# Variants of a minibinder against a Bacillota phosphoglycerate mutase

The target is a 2,3-diphosphoglycerate-dependent phosphoglycerate mutase from Bacillota.

Target sequence: MKSYIIHFIRHGSIDETLSGKYIGTTDVPLSDKGKMELRKLDYEYRYPGCQAVFTSPLKRCTQTCKILYPEQNPLVIANLSECNFGEWEGKTANDLNGDENFQKWLAGDPSVKPPRGESNADFTRRICKMFESIVEGLIKTGTTESVIITHGGVIMTLLAVYGMPQAKPFEWVMDNGFGYSVRITPQLWQRDKIMEVFSVIPEKKDVED

Starting binder sequence: MRRKETRRMTPEEAEEVLDRLREEALSLVRRHARYTFYVDDDGEVYLVPPGMHAFRVVFRGDKVEIEPVF

Backbone model:
């Protein structure tokens, strides 16, 4: 009976001047500092090996993939992209404070979304459908260890929907370059769509022995 | 490293954060009647409105800012 391990990795850091802004589909690259941080993490910690790598098409993710998995030929998956914040892209919460749609969105009103963006429901639906397709493909091909390089919103949402232990999306928060490892057994997955979160990545290297 | 655990902040803890918020962030918090503050094992503070979104509370010296979790 095979189990399938998937490692989720959040892209590295982007330009600090964008801190606090909603950055979804805006295709900003890693900063020079973000690249150095990833290389330092890769030196000091252990990122897992894998048989396949999937990446968001956004530059910050493909650049992260090249730094952490330079020998891999990744599969670029359009629906691994971050939530589309539409007209809110590039704005802070303070910039949006007077926006009626933003206030309703924060309050959980399902009828509102970022103008020209994605509702929470549409975002969740597309990434869940995409993830289930990836899992199906991994099982069909017998690919038992893979990496998905994507965004904080995608990882937190997938862990909230499928992950054990059950937790709210924000409780799965992670810093840039970090992520989580999950284990899927096909029988449990087919019955209940559950995956076990068993590790935070990257893991500190063992330097003794 | 392990998954971080979170807990709801006490009213006293939350009040200290509110006292340090920049006026812009404080205005945002005051517009929502049911904000909840959480803190994790590493001391990171989160501001969670009633919807599905959340903010990380970022401390910079005497001033405090908020940023989207994602």
């Amino acid at each position: 009976m095979k189990s399938y391990i998937i490692h989720f990795i959040r892209h590295g850091s982007i330009d600090e001047t964008l801190s606090g802004k909603y950055i979804g589909t805006t295709d900003v690259p890693l900063s020079d500092k973000g690249k150095m941080e990833l290389r330092k993490l890769d030196y000091e910690y252990r990122y897992p090996g894998c048989q396949a790598v999937f990446t968001s098409p956004l530059k910050r993710c493909t650049q992260t993939c090249k730094i952490l998995y330079p020998e891999q030929n990744p599969l670029v998956i359009a629906n691994l992209s971050e939530c589309n914040f539409g007209e809110w892209e590039g704005k802070t919460a303070n910039d949006l404070n007077g926006d009626e749609n933003f206030q309703k969105w924060l309050a959980g009103d399902p009828s509102v979304k970022p103008p020209r963006g994605e509702s929470n429901a549409d975002f969740t639906r597309r990434i869940c459908k995409m993830f289930e397709s990836i899992v199906e493909g991994l099982i069909k091909t017998g690919t038992t260890e893979s990496v998905i390089i994507t965004h904080g919103g995608v990882i937190m949402t997938l862990l909230a929907v499928y992950g054990m232990p059950q937790a709210k999306p924000f409780e799965w928060v992670m810093d840039n370059g970090f992520g989580y490892s999950v284990r899927i057994t096909p029988q449990l997955w087919q019955r209940d769509k559950i995956m076990e979160v068993f590790s935070v990545i990257p893991e500190k290297k063992d330097v003794e022995d | 490293m392990r998954r971080k655990e979170t807990r709801r902040m006490t009213p006293e803890e939350a009040e200290e954060v509110l006292d340090r918020l920049r006026e812009e962030a404080l205005s945002l918090v005051r517009r929502h009647a049911r904000y909840t503050f959480y803190v994790d094992d590493d001391g990171e503070v989160y501001l969670v409105p009633p919807g599905m979104h959340a903010f990380r509370v970022v401390f910079r010296g005497d001033k405090v800012e908020i940023e989207p979790v994602f």

All structures are predicted, and each outcome comes from comparing computed interfaces, not from measurement.

## H32M

H32M is predicted to improve binding over the starting binder and becomes the working design. Binder loop residue 32 gives up its hydrogen bond to target Gln103 but stays against Leu106, whose nonpolar side chain may suit methionine better. Elsewhere, binder Lys4 gains a backbone hydrogen bond with target Glu171.

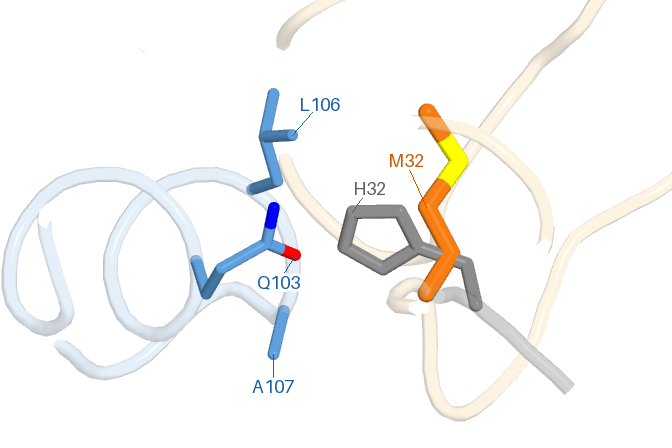
H32M near target Gln103 and Leu106, with the old side chain gray, the new one orange and target residues blue. The close-ups each come from a single predicted structure, whose polar contacts are dashed; a bond that most other predictions lack is treated as absent in the text.

## M1E+S27A

Computed binding goes down sharply with M1E+S27A. In the working design, binder Met1 rests on target Val200, and binder Ser27, in helix 2, hydrogen-bonds to target Asn97. The mutant cannot be placed reliably, so the responsible change is unclear.

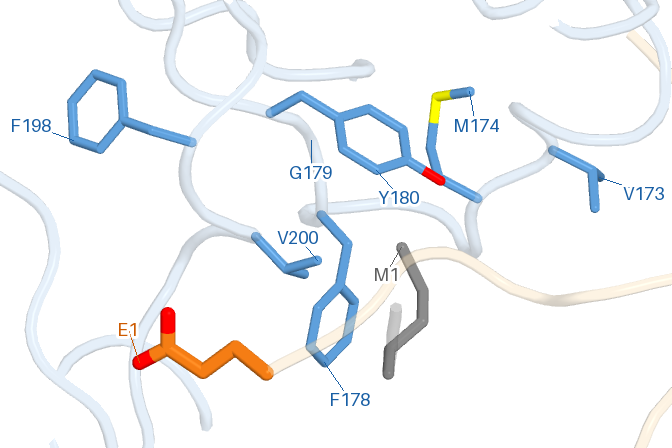
M1E, overlaid on the earlier pose, near target Phe178 and Val200.

## L28I+R31N+P49W

The calculation strongly disfavors L28I+R31N+P49W. In binder helix 2, Ile28 loses target Phe102 and the shorter Asn31 loses target Gln103. Binder Trp49 meets target Leu106 as proline does, but its loop neighbor Pro50 leaves target Ala107, suggesting a poorer fit along this helical surface.

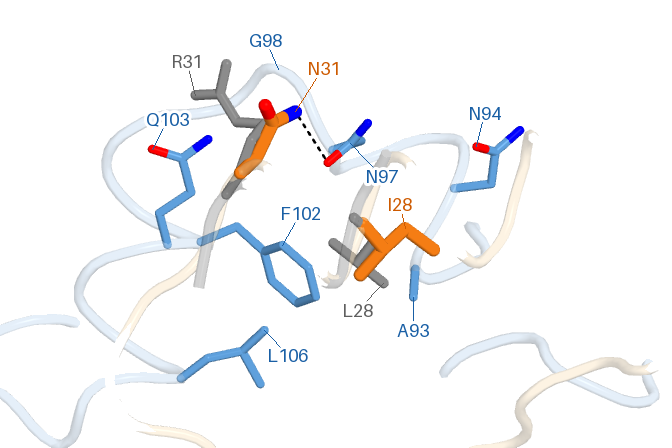
L28I+R31N near target Asn97, Phe102 and Gln103.

## R3H+D40F+F70I

R3H+D40F+F70I is expected to enhance affinity and is carried forward. In binder strand 2, Asp40 has no stable partner, whereas Phe40 lies against target Phe170 and Glu171, plausibly burying nonpolar surface and removing charge repulsion. Binder His3 adds a hydrogen bond to the target Glu171 backbone, and the binder Ile70 backbone bonds to target Arg10. This mutant alone cannot apportion the gain.

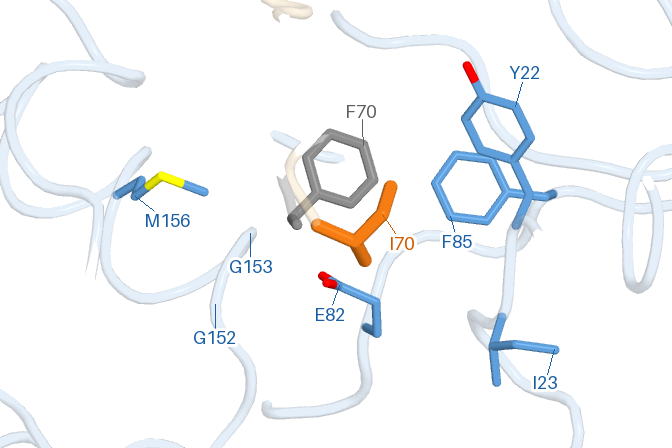
F70I near target Tyr22 and Phe85.

## R31Y+I70L

The R31Y+I70L mutant is expected to be a weaker binder. Binder Tyr31 still touches target Gln103 but lacks arginine's hydrogen bond to the target Asn97 backbone. Binder Leu70 keeps isoleucine's contacts, which tentatively points to position 31.

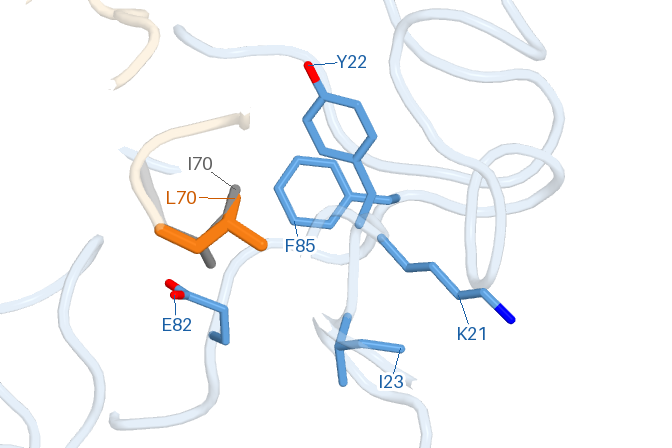
I70L near target Tyr22 and Phe85.

## G51Q+P68V

G51Q+P68V is predicted to impair binding severely. The backbone hydrogen bond between binder loop residue Gly51 and target Leu106 disappears, and glutamine engages target Trp105 instead. In binder strand 5, Val68 retains proline's contacts with target Gly20 and Tyr22. Glycine's backbone freedom, proline's rigidity or both may matter.

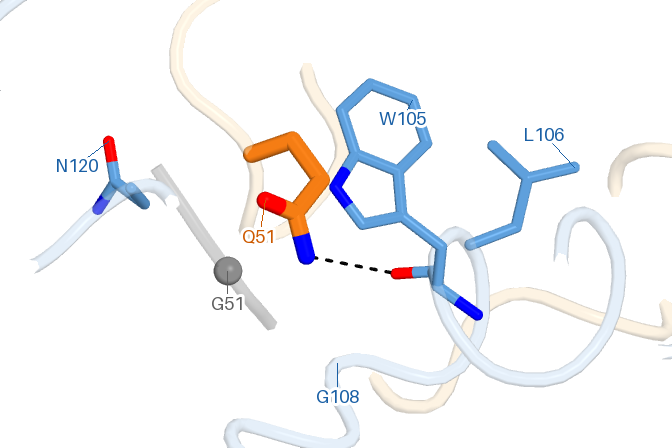
G51Q near target Trp105 and Leu106.

## S27D

S27D leaves computed binding essentially unchanged and is not retained. Aspartate hydrogen-bonds to target Asn97 as serine does, suggesting that either small polar residue serves, although binder Arg31 loses its bond to that residue's backbone.

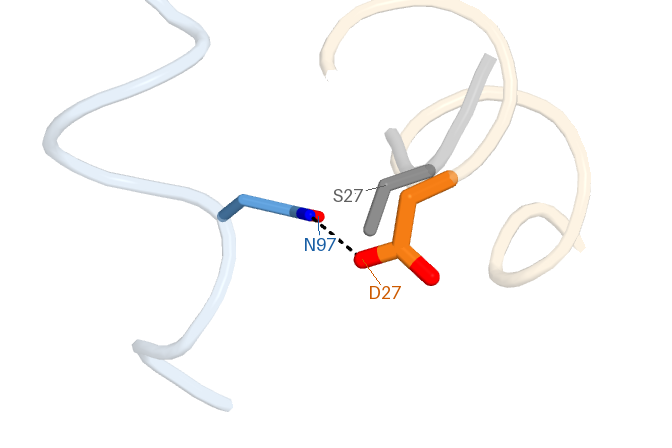
S27D beside target Asn97.

## T6F+H53F

T6F+H53F is expected to reduce affinity. Hydrogen bonds vanish between binder Thr6, in strand 1, and target Glu171, and between binder loop residue His53 and target Tyr22. The new rings reach other target aromatics, Phe170 from position 6 and Phe85 and Phe123 from position 53, but apparently do not compensate.

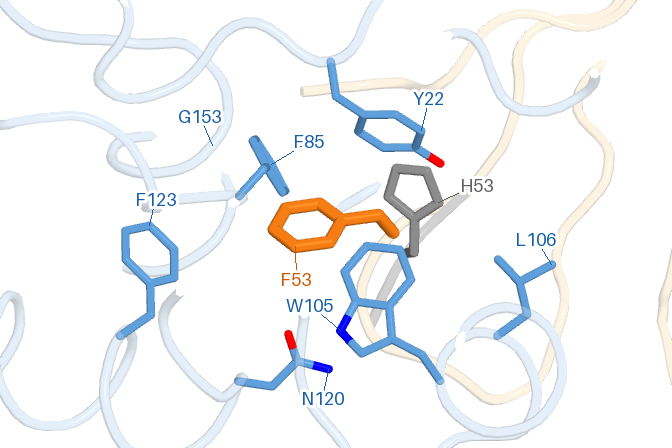
H53F near target Tyr22, Phe85, Trp105 and Phe123.

## F40Y+A54E+I70M

With F40Y+A54E+I70M, computed binding falls steeply. No dependable pose emerges to explain why. Binder Ala54 normally sits against target Phe170, where a larger, charged glutamate may fit badly, but the other changes could also contribute.

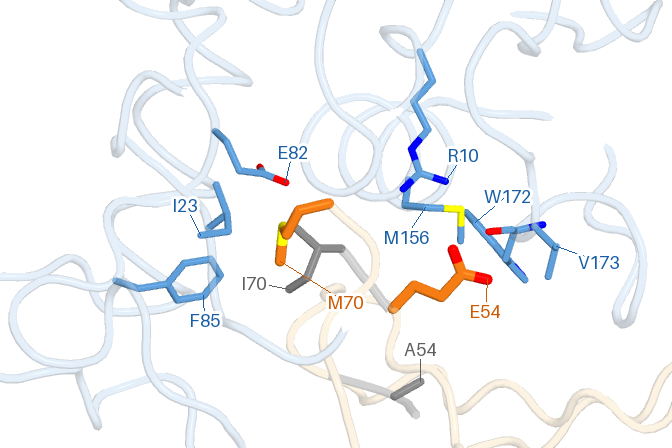
A54E+I70M with target Phe85, Met156 and Val173.

## E24L+F40L

E24L+F40L is heavily disfavored by the calculation. It replaces binder Glu24, which contacts polar target Asn94 from helix 2, and removes the binder ring lying against target Phe170. The mutant's placement is too uncertain to assign new contacts.

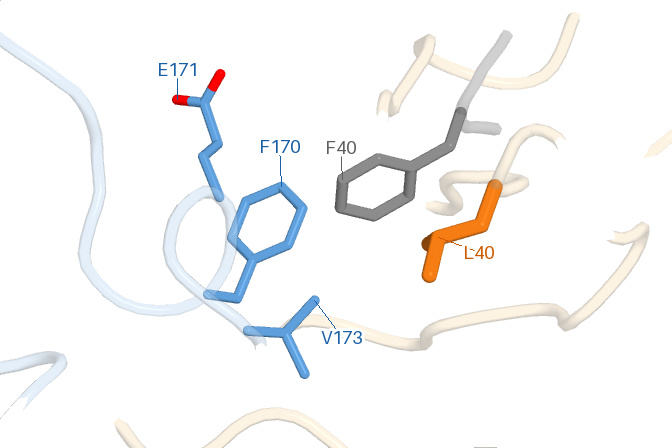
F40L with target Phe170, Glu171 and Val173.

## H3R+I70F

Computed binding goes up with H3R+I70F, which restores both starting residues and becomes the working design. The binder's terminal Phe70 keeps target Arg10, Tyr22 and Phe85 and adds Ile23 and Glu82, so its ring may fill this site better. Binder Arg3 stays on target Trp172 without histidine's hydrogen bond. The separate contributions are unresolved.

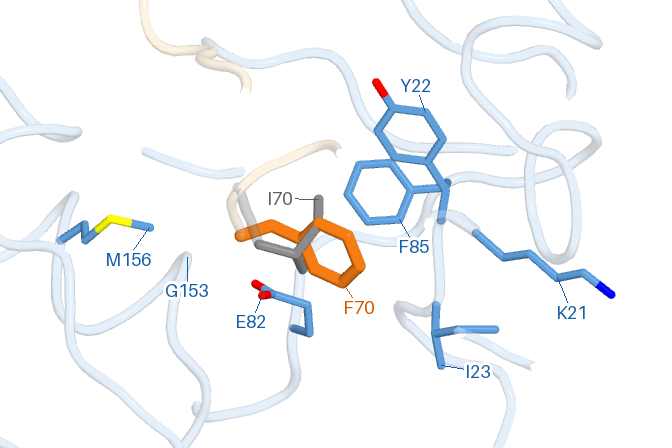
I70F near target Tyr22, Ile23, Glu82 and Phe85.

## R3H+E24Q+L28S

R3H+E24Q+L28S is expected to be a much weaker binder. Binder Gln24 disengages from target Asn94, and binder Ser28 trades leucine's packing against target Ala93, Asn97 and Phe102 for a backbone hydrogen bond to Asn97, probably loosening helix 2. Binder residue 3 also shifts from target Trp172 toward Phe178 and Tyr180.

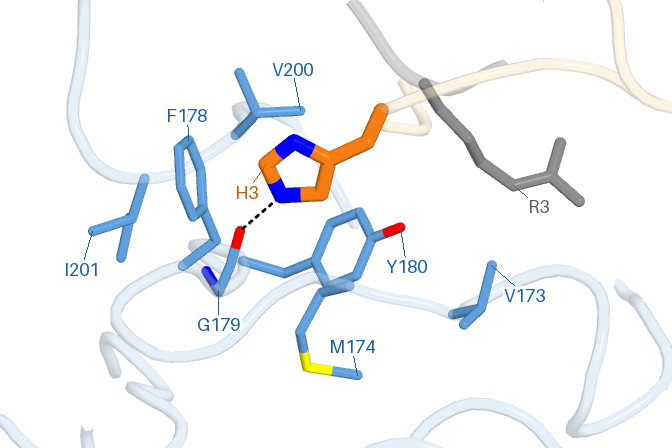
R3H near target Met174, Phe178 and Tyr180.

## L28F+F55L+F70I

A large reduction in affinity is expected for L28F+F55L+F70I. Binder Phe28 keeps leucine's partners, but binder Leu55, in strand 4, loses target Ala93, and binder Ile70 loses target Glu82. The smaller side chains may underfill their sites, while the larger ring may crowd its own.

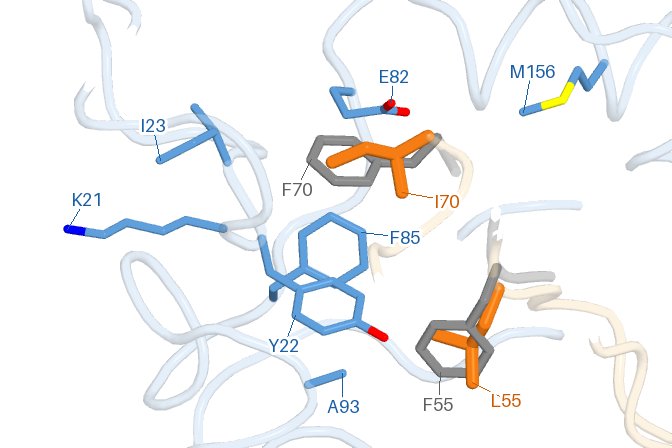
F55L+F70I near target Tyr22, Phe85 and Ala93.

## S27E+F40N+R60K

S27E+F40N+R60K is predicted to impair binding. Binder Asn40 loses the ring's contacts with target Phe170, Glu171 and Val173, and binder Glu27 only grazes target Asn97 instead of hydrogen-bonding. Binder Lys60 gives up a marginal contact with target Ser19, probably a smaller loss.

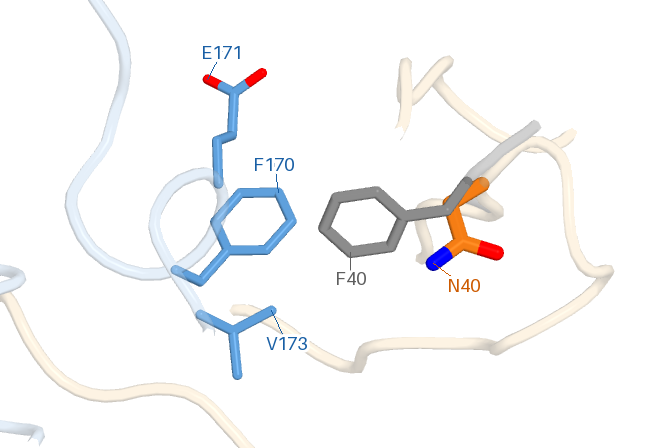
F40N near target Phe170, Glu171 and Val173.

## M1I+L28F+F40Y

M1I+L28F+F40Y is strongly disfavored by the calculation. Binder Tyr40 hydrogen-bonds to the target Phe170 backbone but no longer packs against Phe170 or Glu171, perhaps a poor exchange. Binder residue 1 moves from target Val200 to Val197 and Phe198. Binder Phe28 retains leucine's partners, while nearby Arg31 loses its bond to target Asn97.

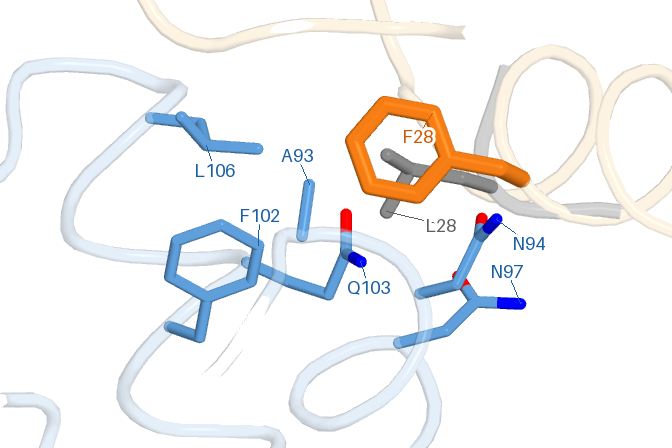
L28F near target Ala93, Asn97 and Phe102.

## T6R

T6R alone sends computed binding down markedly. Binder Arg6 loses threonine's hydrogen bond to target Glu171, forms no salt bridge in return and merely brushes target Val173. Binder Phe40 also loses both of these target residues, suggesting that the long side chain disturbs neighboring packing.

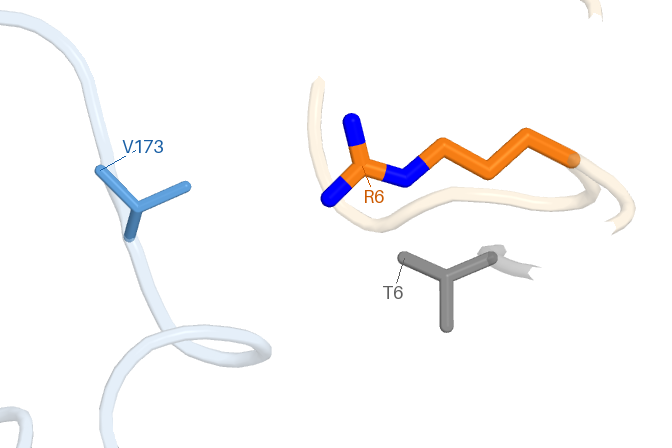
T6R near target Val173, with the earlier binder overlaid on the new pose.

## H32M+D40F and what the target wants

The best design differs from the start by H32M+D40F and is expected to be a much stronger binder, with a confidently modelled interface. Since positions 3 and 70 revert, its advantage over H32M alone belongs to D40F.

Final binder sequence: MRRKETRRMTPEEAEEVLDRLREEALSLVRRMARYTFYVFDDGEVYLVPPGMHAFRVVFRGDKVEIEPVF

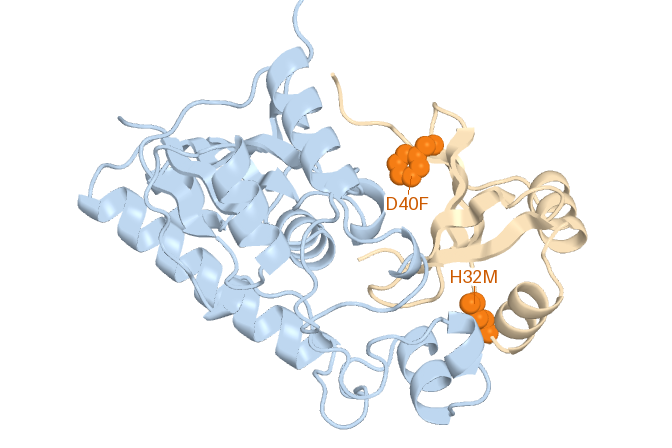
The final complex, with the target pale blue, the binder pale orange and the H32M+D40F side chains as orange spheres.

The predictions favor nonpolar cover for target Phe170, supplied by binder Phe40 alongside Tyr38, Tyr46, Val48 and Ala54. The preferred design also places binder Phe70 against target Tyr22 and Phe85, and binder Leu28 and Phe55 on the target surface formed by Ala93, Phe102 and Leu106. Methionine is favored over histidine at binder position 32, although the final contacts do not explain why.

The predictions also favor keeping compact hydrogen-bonding residues: binder Thr6 for target Glu171, serine or aspartate at binder position 27 for target Asn97, binder His53 for target Tyr22, and binder Gly51 for the target Leu106 backbone. The longer binder Arg31 reaches the target Asn97 backbone.

The calculation argues most directly against arginine at binder position 6 and aspartate at 40. Other replacements of binder Phe40 or Leu28, and changes to Gly51, His53, Ala54 or Phe55, are disfavored in combined mutants, so their individual costs remain uncertain.